Client: The target is an OsmC/Ohr family protein from Corallococcus.

Target sequence: MSQQPATGVVMSLVSAPQLKTQVTHGPSGATLPTEAPKDNGGTGGSFSPTDLVATALASCVVTTMHLVAGKEGFTLGEVRATVEKRMTPPPRKIGELVLSILMPSGLVPEQRALLEKIAHECPVARSLHPDVKVTASFGYPD

Starting minibinder: SAAADRRLFEDIKRAIKEKVRAARRNGGSIVTLTFRVPKKDPERHFRIFARAAQAAMREVSAE

Predicted starting complex, target first:
């Protein structure tokens, strides 16, 4: 009676004019808008759906690095990143994600190797179709 | 200086292109690369490095 089956997280979504959507994260009530890109009939005023995929990869890598650091007993510190999304010619899909990451100072080689594996192993990276090519570049201030 | 920044940009771009070509010959979908960034003004040097990575990937994709 206390055991429950595993459940997923529900996001709800309503479409709006000008190729927009508004998404609500069920557990928290937080909202997130999407738009189509300007070159595909949209306003270009915020994230497109494929921009969210790119953002999800960057956020997942960085978040997982902090989680792994905590499990290994060290504090990672501030990480900064950019991700560039590149689309294929038709049929349009994400072809490439170019992720650049500025790591905090003071990481020793063992810590660097541990954290770099996360570009391959975080949940979003594992969920991408294998045709999506990812280049993850790690900068260490030394 | 602007000249030093351009040299750094070109050096990083070249290194990334070489590593990506080698990794793609081996069939990997995810390539990781590492670079040392000067401690002084790390945000500026990170921007140079990020732009070089973006340019390198444009050039490799055009091949």
């Amino acid at each position: 009676m206390s055991q429950q089956p595993a459940t997923g997280v529900v996001m709800s979504l309503v479409s709006a004019p000008q190729l927009k959507t508004q998404v609500t994260h069920g557990p928290s009530g937080a909202t997130l808008p999407t738009e189509a890109p300007k070159d595909n009939g949209g306003t270009g005023g915020s994230f497109s759906p494929t921009d969210l995929v790119a953002t999800a990869l960057a956020s997942c890598v960085v978040t997982t690095m902090h989680l792994v650091a905590g499990k290994e007993g060290f504090t990672l510190g501030e990480v900064r990143a950019t991700v560039e999304k590149r689309m294929t010619p038709p049929p349009r899909k994400i072809g490439e994600l170019v992720l650049s990451i500025l790591m905090p100072s003071g990481l020793v080689p063992e810590q660097r190797a541990l954290l770099e594996k996360i570009a391959h192993e975080c949940p979003v990276a594992r969920s991408l179709h294998p045709d999506v090519k990812v280049t993850a570049s790690f900068g260490y201030p030394d | 200086s602007a000249a030093a920044d351009r040299r750094l940009f070109e050096d990083i771009k070249r290194a990334i292109k070489e590593k990506v070509r080698a990794a793609r010959r081996n069939g990997g979908s995810i390539v990781t690369l590492t670079f040392r960034v000067p401690k002084k003004d790390p945000e500026r040097h990170f921007r140079i490095f990020a732009r070089a990575a973006q340019a390198a990937m444009r050039e490799v994709s055009a091949e």

Consultant: All structures and outcomes here are computed predictions, untested by experiment.

Client: What does S to V at position 29 of the binder do?

Consultant: Computed binding stays about level, so the starting design stands. This loop residue stops resting on target P130 but keeps its backbone hydrogen bond to V134, which either side chain allows.

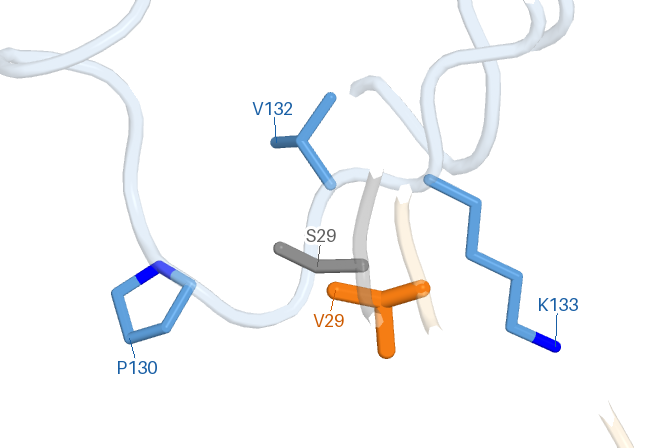
S to V at position 29, with the old side chain gray, the new one orange, and target P130, V132 and K133 blue. These views use one predicted model apiece and draw its polar contacts as dashes; the text goes by what most predictions agree on, which may be fewer bonds.

Client: And T to K at position 34?

Consultant: The predicted effect is neutral, and T34 stays. Both side chains reach from the binder's strand to target E116 and Y140. Lysine adds a salt bridge to E116, possibly offset by the loss of hydrogen bonds from binder Q54 and M57 to target R86.

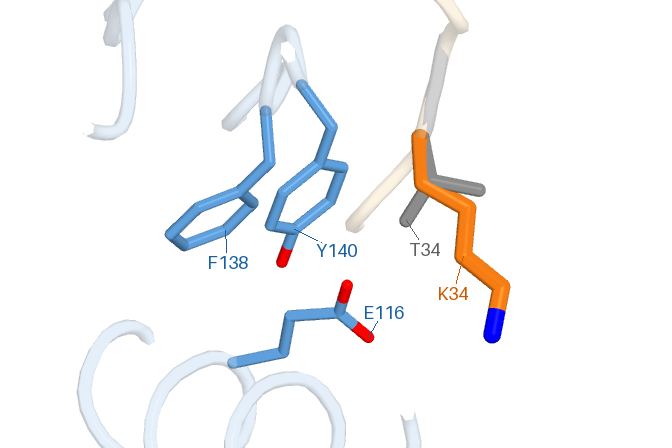
T to K at position 34, beside target E116, F138 and Y140.

Client: What about F to W at position 46?

Consultant: This variant is superior by the score and becomes the best design so far. In the binder's second helix, F46 lies against target R80, A81, S100, I101 and L102. The larger tryptophan also reaches T82, which may explain the gain, although binder Q54 and M57 again lose their hydrogen bonds.

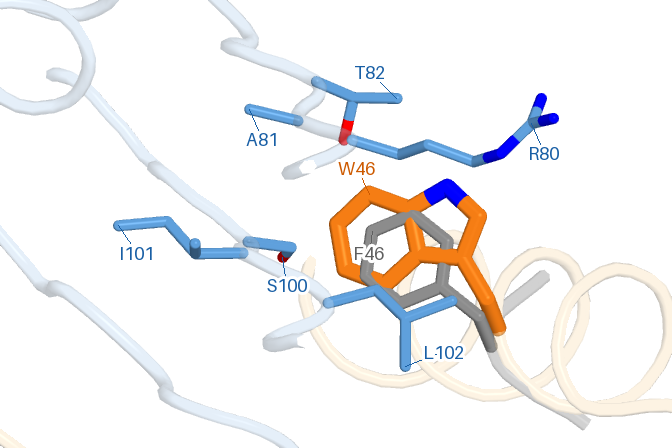
F to W at position 46, among target R80 to T82 and S100 to L102.

Client: Suppose I to L at position 30 comes with K to Q at position 39?

Consultant: Computed binding goes down sharply, and neither is kept. Beforehand, the binder's strand residue I30 contacts target H120 and V134, and its loop residue K39 contacts target D142. The variant cannot be placed reliably on the target, so its contacts are unknown, and neither mutation can be blamed alone.

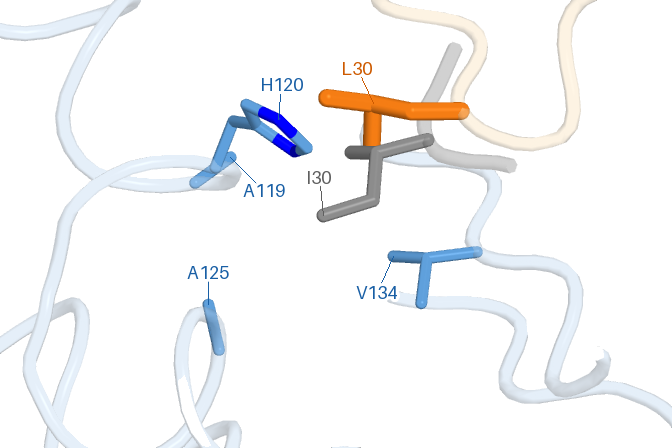
I to L at position 30, near target A119, H120, A125 and V134.

Client: How does F to L at position 35 fare?

Consultant: It is inferior by the score, so F35 remains. The strand keeps its backbone hydrogen bonds to target F138 and Y140, but leucine loses the ring's contact with S137. New contacts elsewhere apparently fail to compensate.

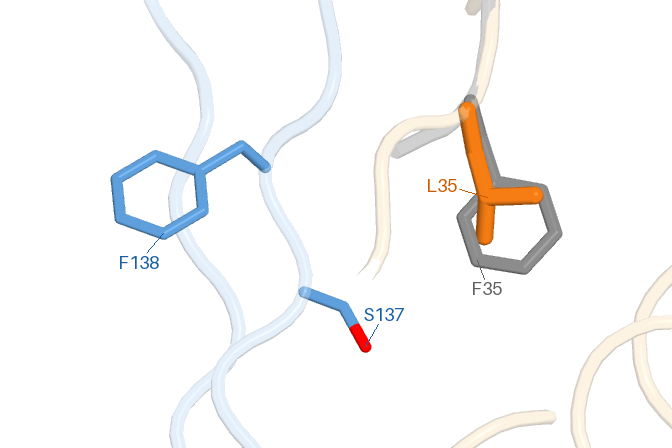
F to L at position 35, beside target S137 and F138.

Client: And A to T at position 53?

Consultant: The predicted effect is negative, and alanine stays. From the second helix it just grazes target V98 and S100; threonine also brushes S137. Binder Q54 and R58 lose their contacts with target E84, so the branched side chain may nudge the helix.

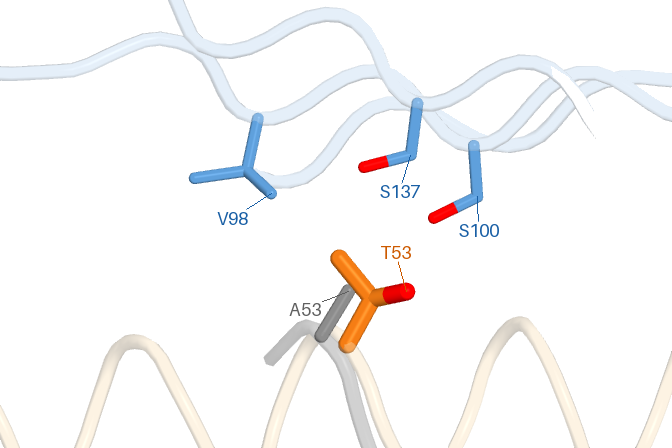
A to T at position 53, near target V98, S100 and S137.

Client: What of Q to A at position 54 plus R to A at position 58?

Consultant: Computed binding goes down, and both are dropped. In the second helix, Q54 leans on target E84, while R58 forms a salt bridge with it and lies against the like-charged target R86. A54 gains a backbone hydrogen bond to R86, and A58 scarcely reaches that residue. Losing the E84 contacts is a plausible cause, though each mutation's share is unknown.

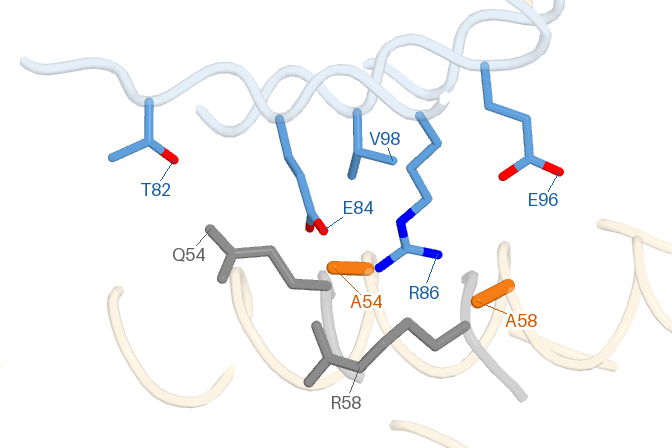
Q to A at position 54 and R to A at position 58, near target E84 and R86.

Client: Does R to K at position 24 change anything?

Consultant: By the score it is inferior, so R24 is retained. Both residues form a salt bridge from the first helix to target E96, leaving the difference unexplained.

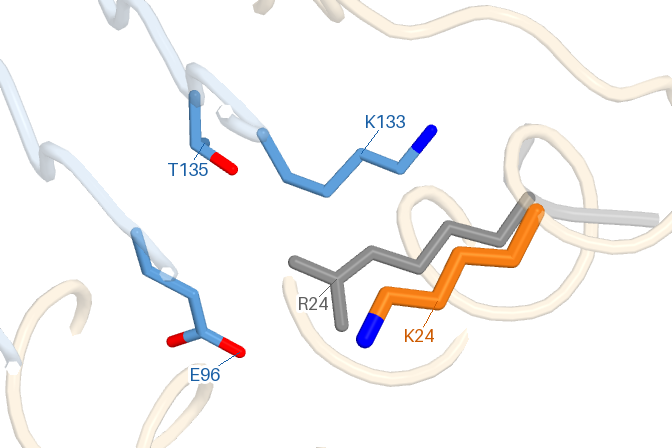
R to K at position 24, near target E96, K133 and T135.

Client: What happens with M to V at position 57?

Consultant: Computed binding goes up, making this the best design so far. Valine keeps this second-helix position against target V98 and T135 and adds E96. A compact hydrophobic group may sit more snugly on the target's strands.

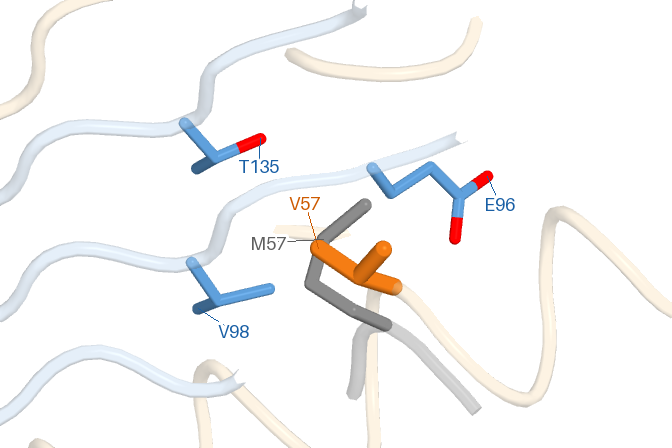
M to V at position 57, beside target E96, V98 and T135.

Client: And V to L at position 37 with W to F at position 46?

Consultant: The predicted effect is positive, and both carry forward. On the binder's strand, L37 keeps the contact with target G139 and the backbone bonds to Y140 and D142, but no longer packs against Y140. F46 touches everything tryptophan does, including target T82, and binder F49 gains contacts with target F138 and G139. Neither mutation can be credited separately.

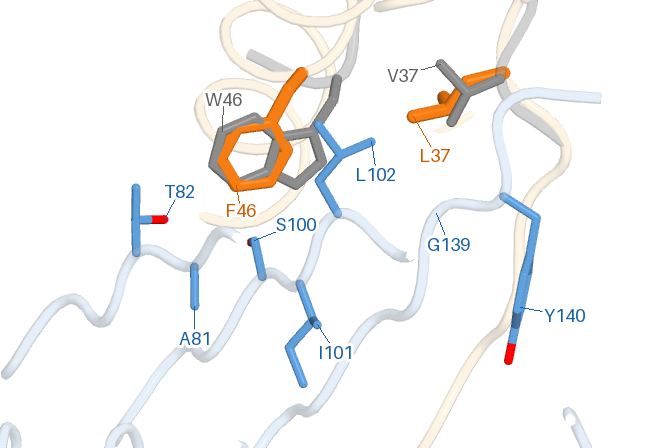
W to F at position 46 and V to L at position 37, with target T82, L102, G139 and Y140.

Client: On that background, what does A to T at position 53 do?

Consultant: Computed binding again goes down, so A53 stays. Threonine adds a faint contact with target T135 to those with V98, S100 and S137, while binder V57 loses target E96. The same outcome on two backgrounds suggests little room here.

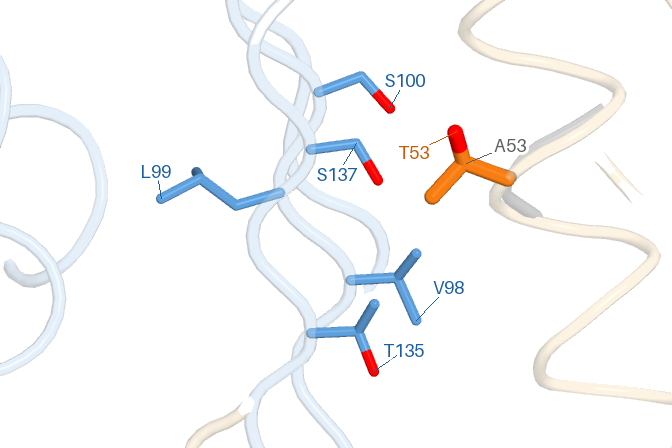
A to T at position 53, near target V98, S100, T135 and S137.

Client: How about L to F at position 33?

Consultant: The variant is inferior by the score and is set aside. The strand's backbone bonds to target A136 and F138 persist, and the ring adds contacts with T135 and S137. These contacts do not explain the decline.

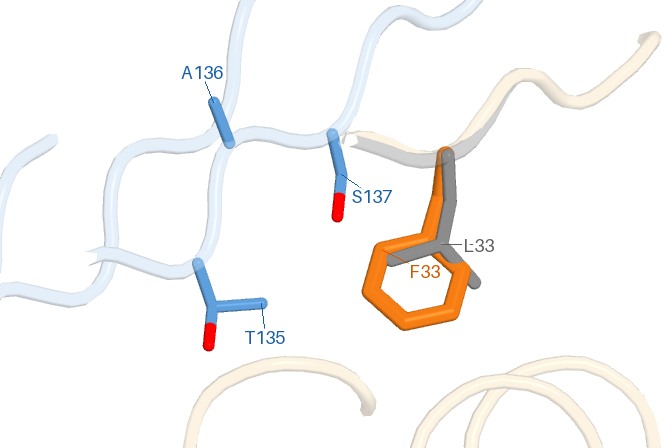
L to F at position 33, beside target T135, A136 and S137.

Client: What about R to N at position 24 with E to D at position 43?

Consultant: Computed binding is essentially unchanged, and neither is adopted. N24 trades the salt bridge with target E96 for a hydrogen bond to K133. In the second helix, the shorter D43 keeps the salt bridge to target R80 but loses the packing against it. Binder K39 gains target P141, so gains and losses may cancel.

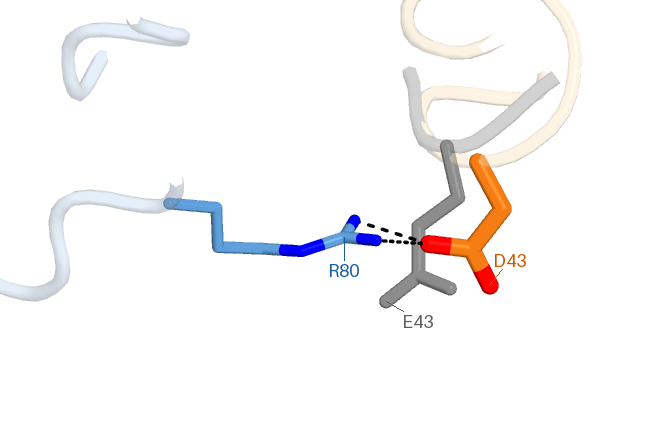
E to D at position 43, beside target R80.

Client: And F to V at position 46?

Consultant: The predicted effect is strongly negative, so F46 stays. Of the target patch the ring covers, valine reaches only L102, and binder V31 also loses target T135. Valine is probably too small to span this surface.

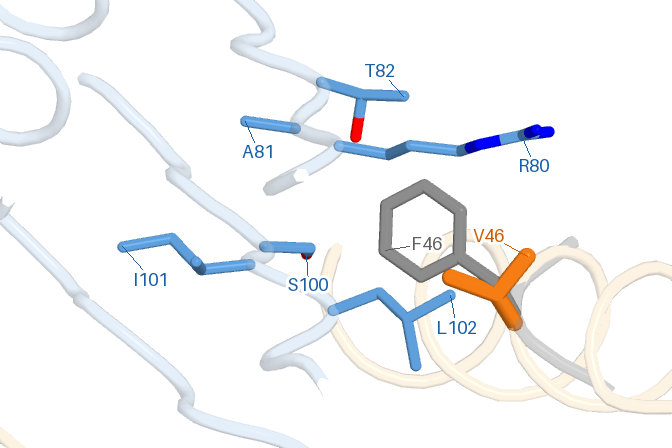
F to V at position 46, among target R80 to T82 and S100 to L102.

Client: What does F to M at position 49 give?

Consultant: It is superior by the score and becomes the best design so far. Both side chains extend from the second helix to target S137, F138 and G139. Flexible methionine might follow that strand more closely, but the contacts show no difference.

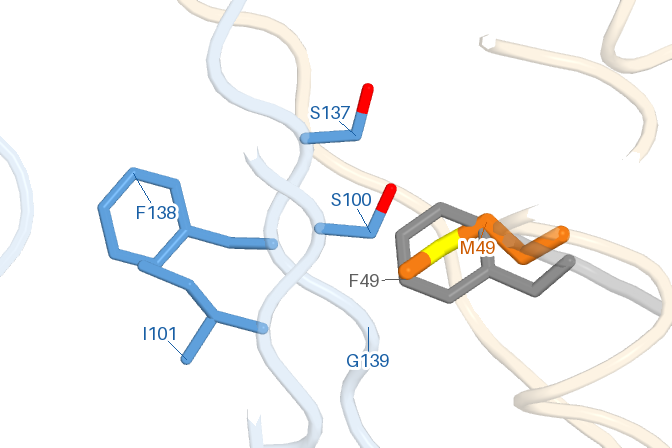
F to M at position 49, beside target S137, F138 and G139.

Client: And Q to R at position 54?

Consultant: The two designs are about equal by the score, so Q54 remains. Either residue rests on target E84, and arginine forms no salt bridge there despite its opposite charge.

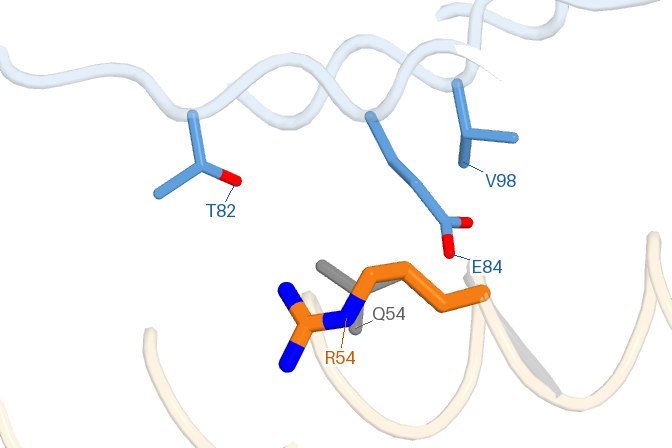
Q to R at position 54, near target T82, E84 and V98.

Client: What if G to D at position 28 accompanies Q to R at position 54?

Consultant: The predicted effect is neutral, and neither is kept. Loop position 28 only skims target K133 as either glycine or aspartate, and R54 simply preserves the contact with target E84.

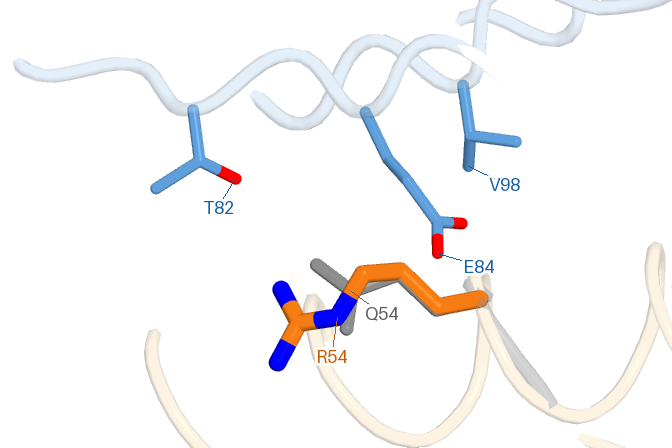
Q to R at position 54 in the paired variant, near target T82, E84 and V98.

Client: Which design is best overall?

Consultant: The one carrying V to L at position 37, F to M at position 49 and M to V at position 57, with position 46 back to phenylalanine. It is far superior to the start by the score, and its interface is predicted with confidence.

Final sequence: SAAADRRLFEDIKRAIKEKVRAARRNGGSIVTLTFRLPKKDPERHFRIMARAAQAAVREVSAE

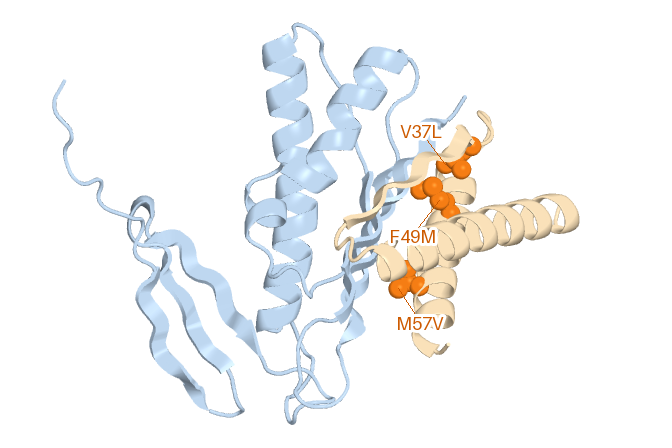
The final complex, with the target pale blue, the binder pale orange, and side chains that differ from the start as orange spheres.

Client: So what does this target want from a binder?

Consultant: The predictions favor a binder whose positions 29 to 37 pair, backbone to backbone, along target V134 to D142. There they prefer leucine to phenylalanine at 33, and phenylalanine to leucine at 35. On the second helix they favor an aromatic ring at 46, methionine at 49, a small alanine at 53 and a compact valine at 57. Polar residues line the edges, with binder E43 meeting target R80, binder Q54 meeting target E84, and binder R24 and S61 meeting target E96.

They weigh most heavily against valine at 46 and against combining leucine at 30 with glutamine at 39. They also disfavor threonine at 53, lysine at 24, and alanine at both 54 and 58. The added charges at 28, 34 and 54 bring no clear gain in predicted binding.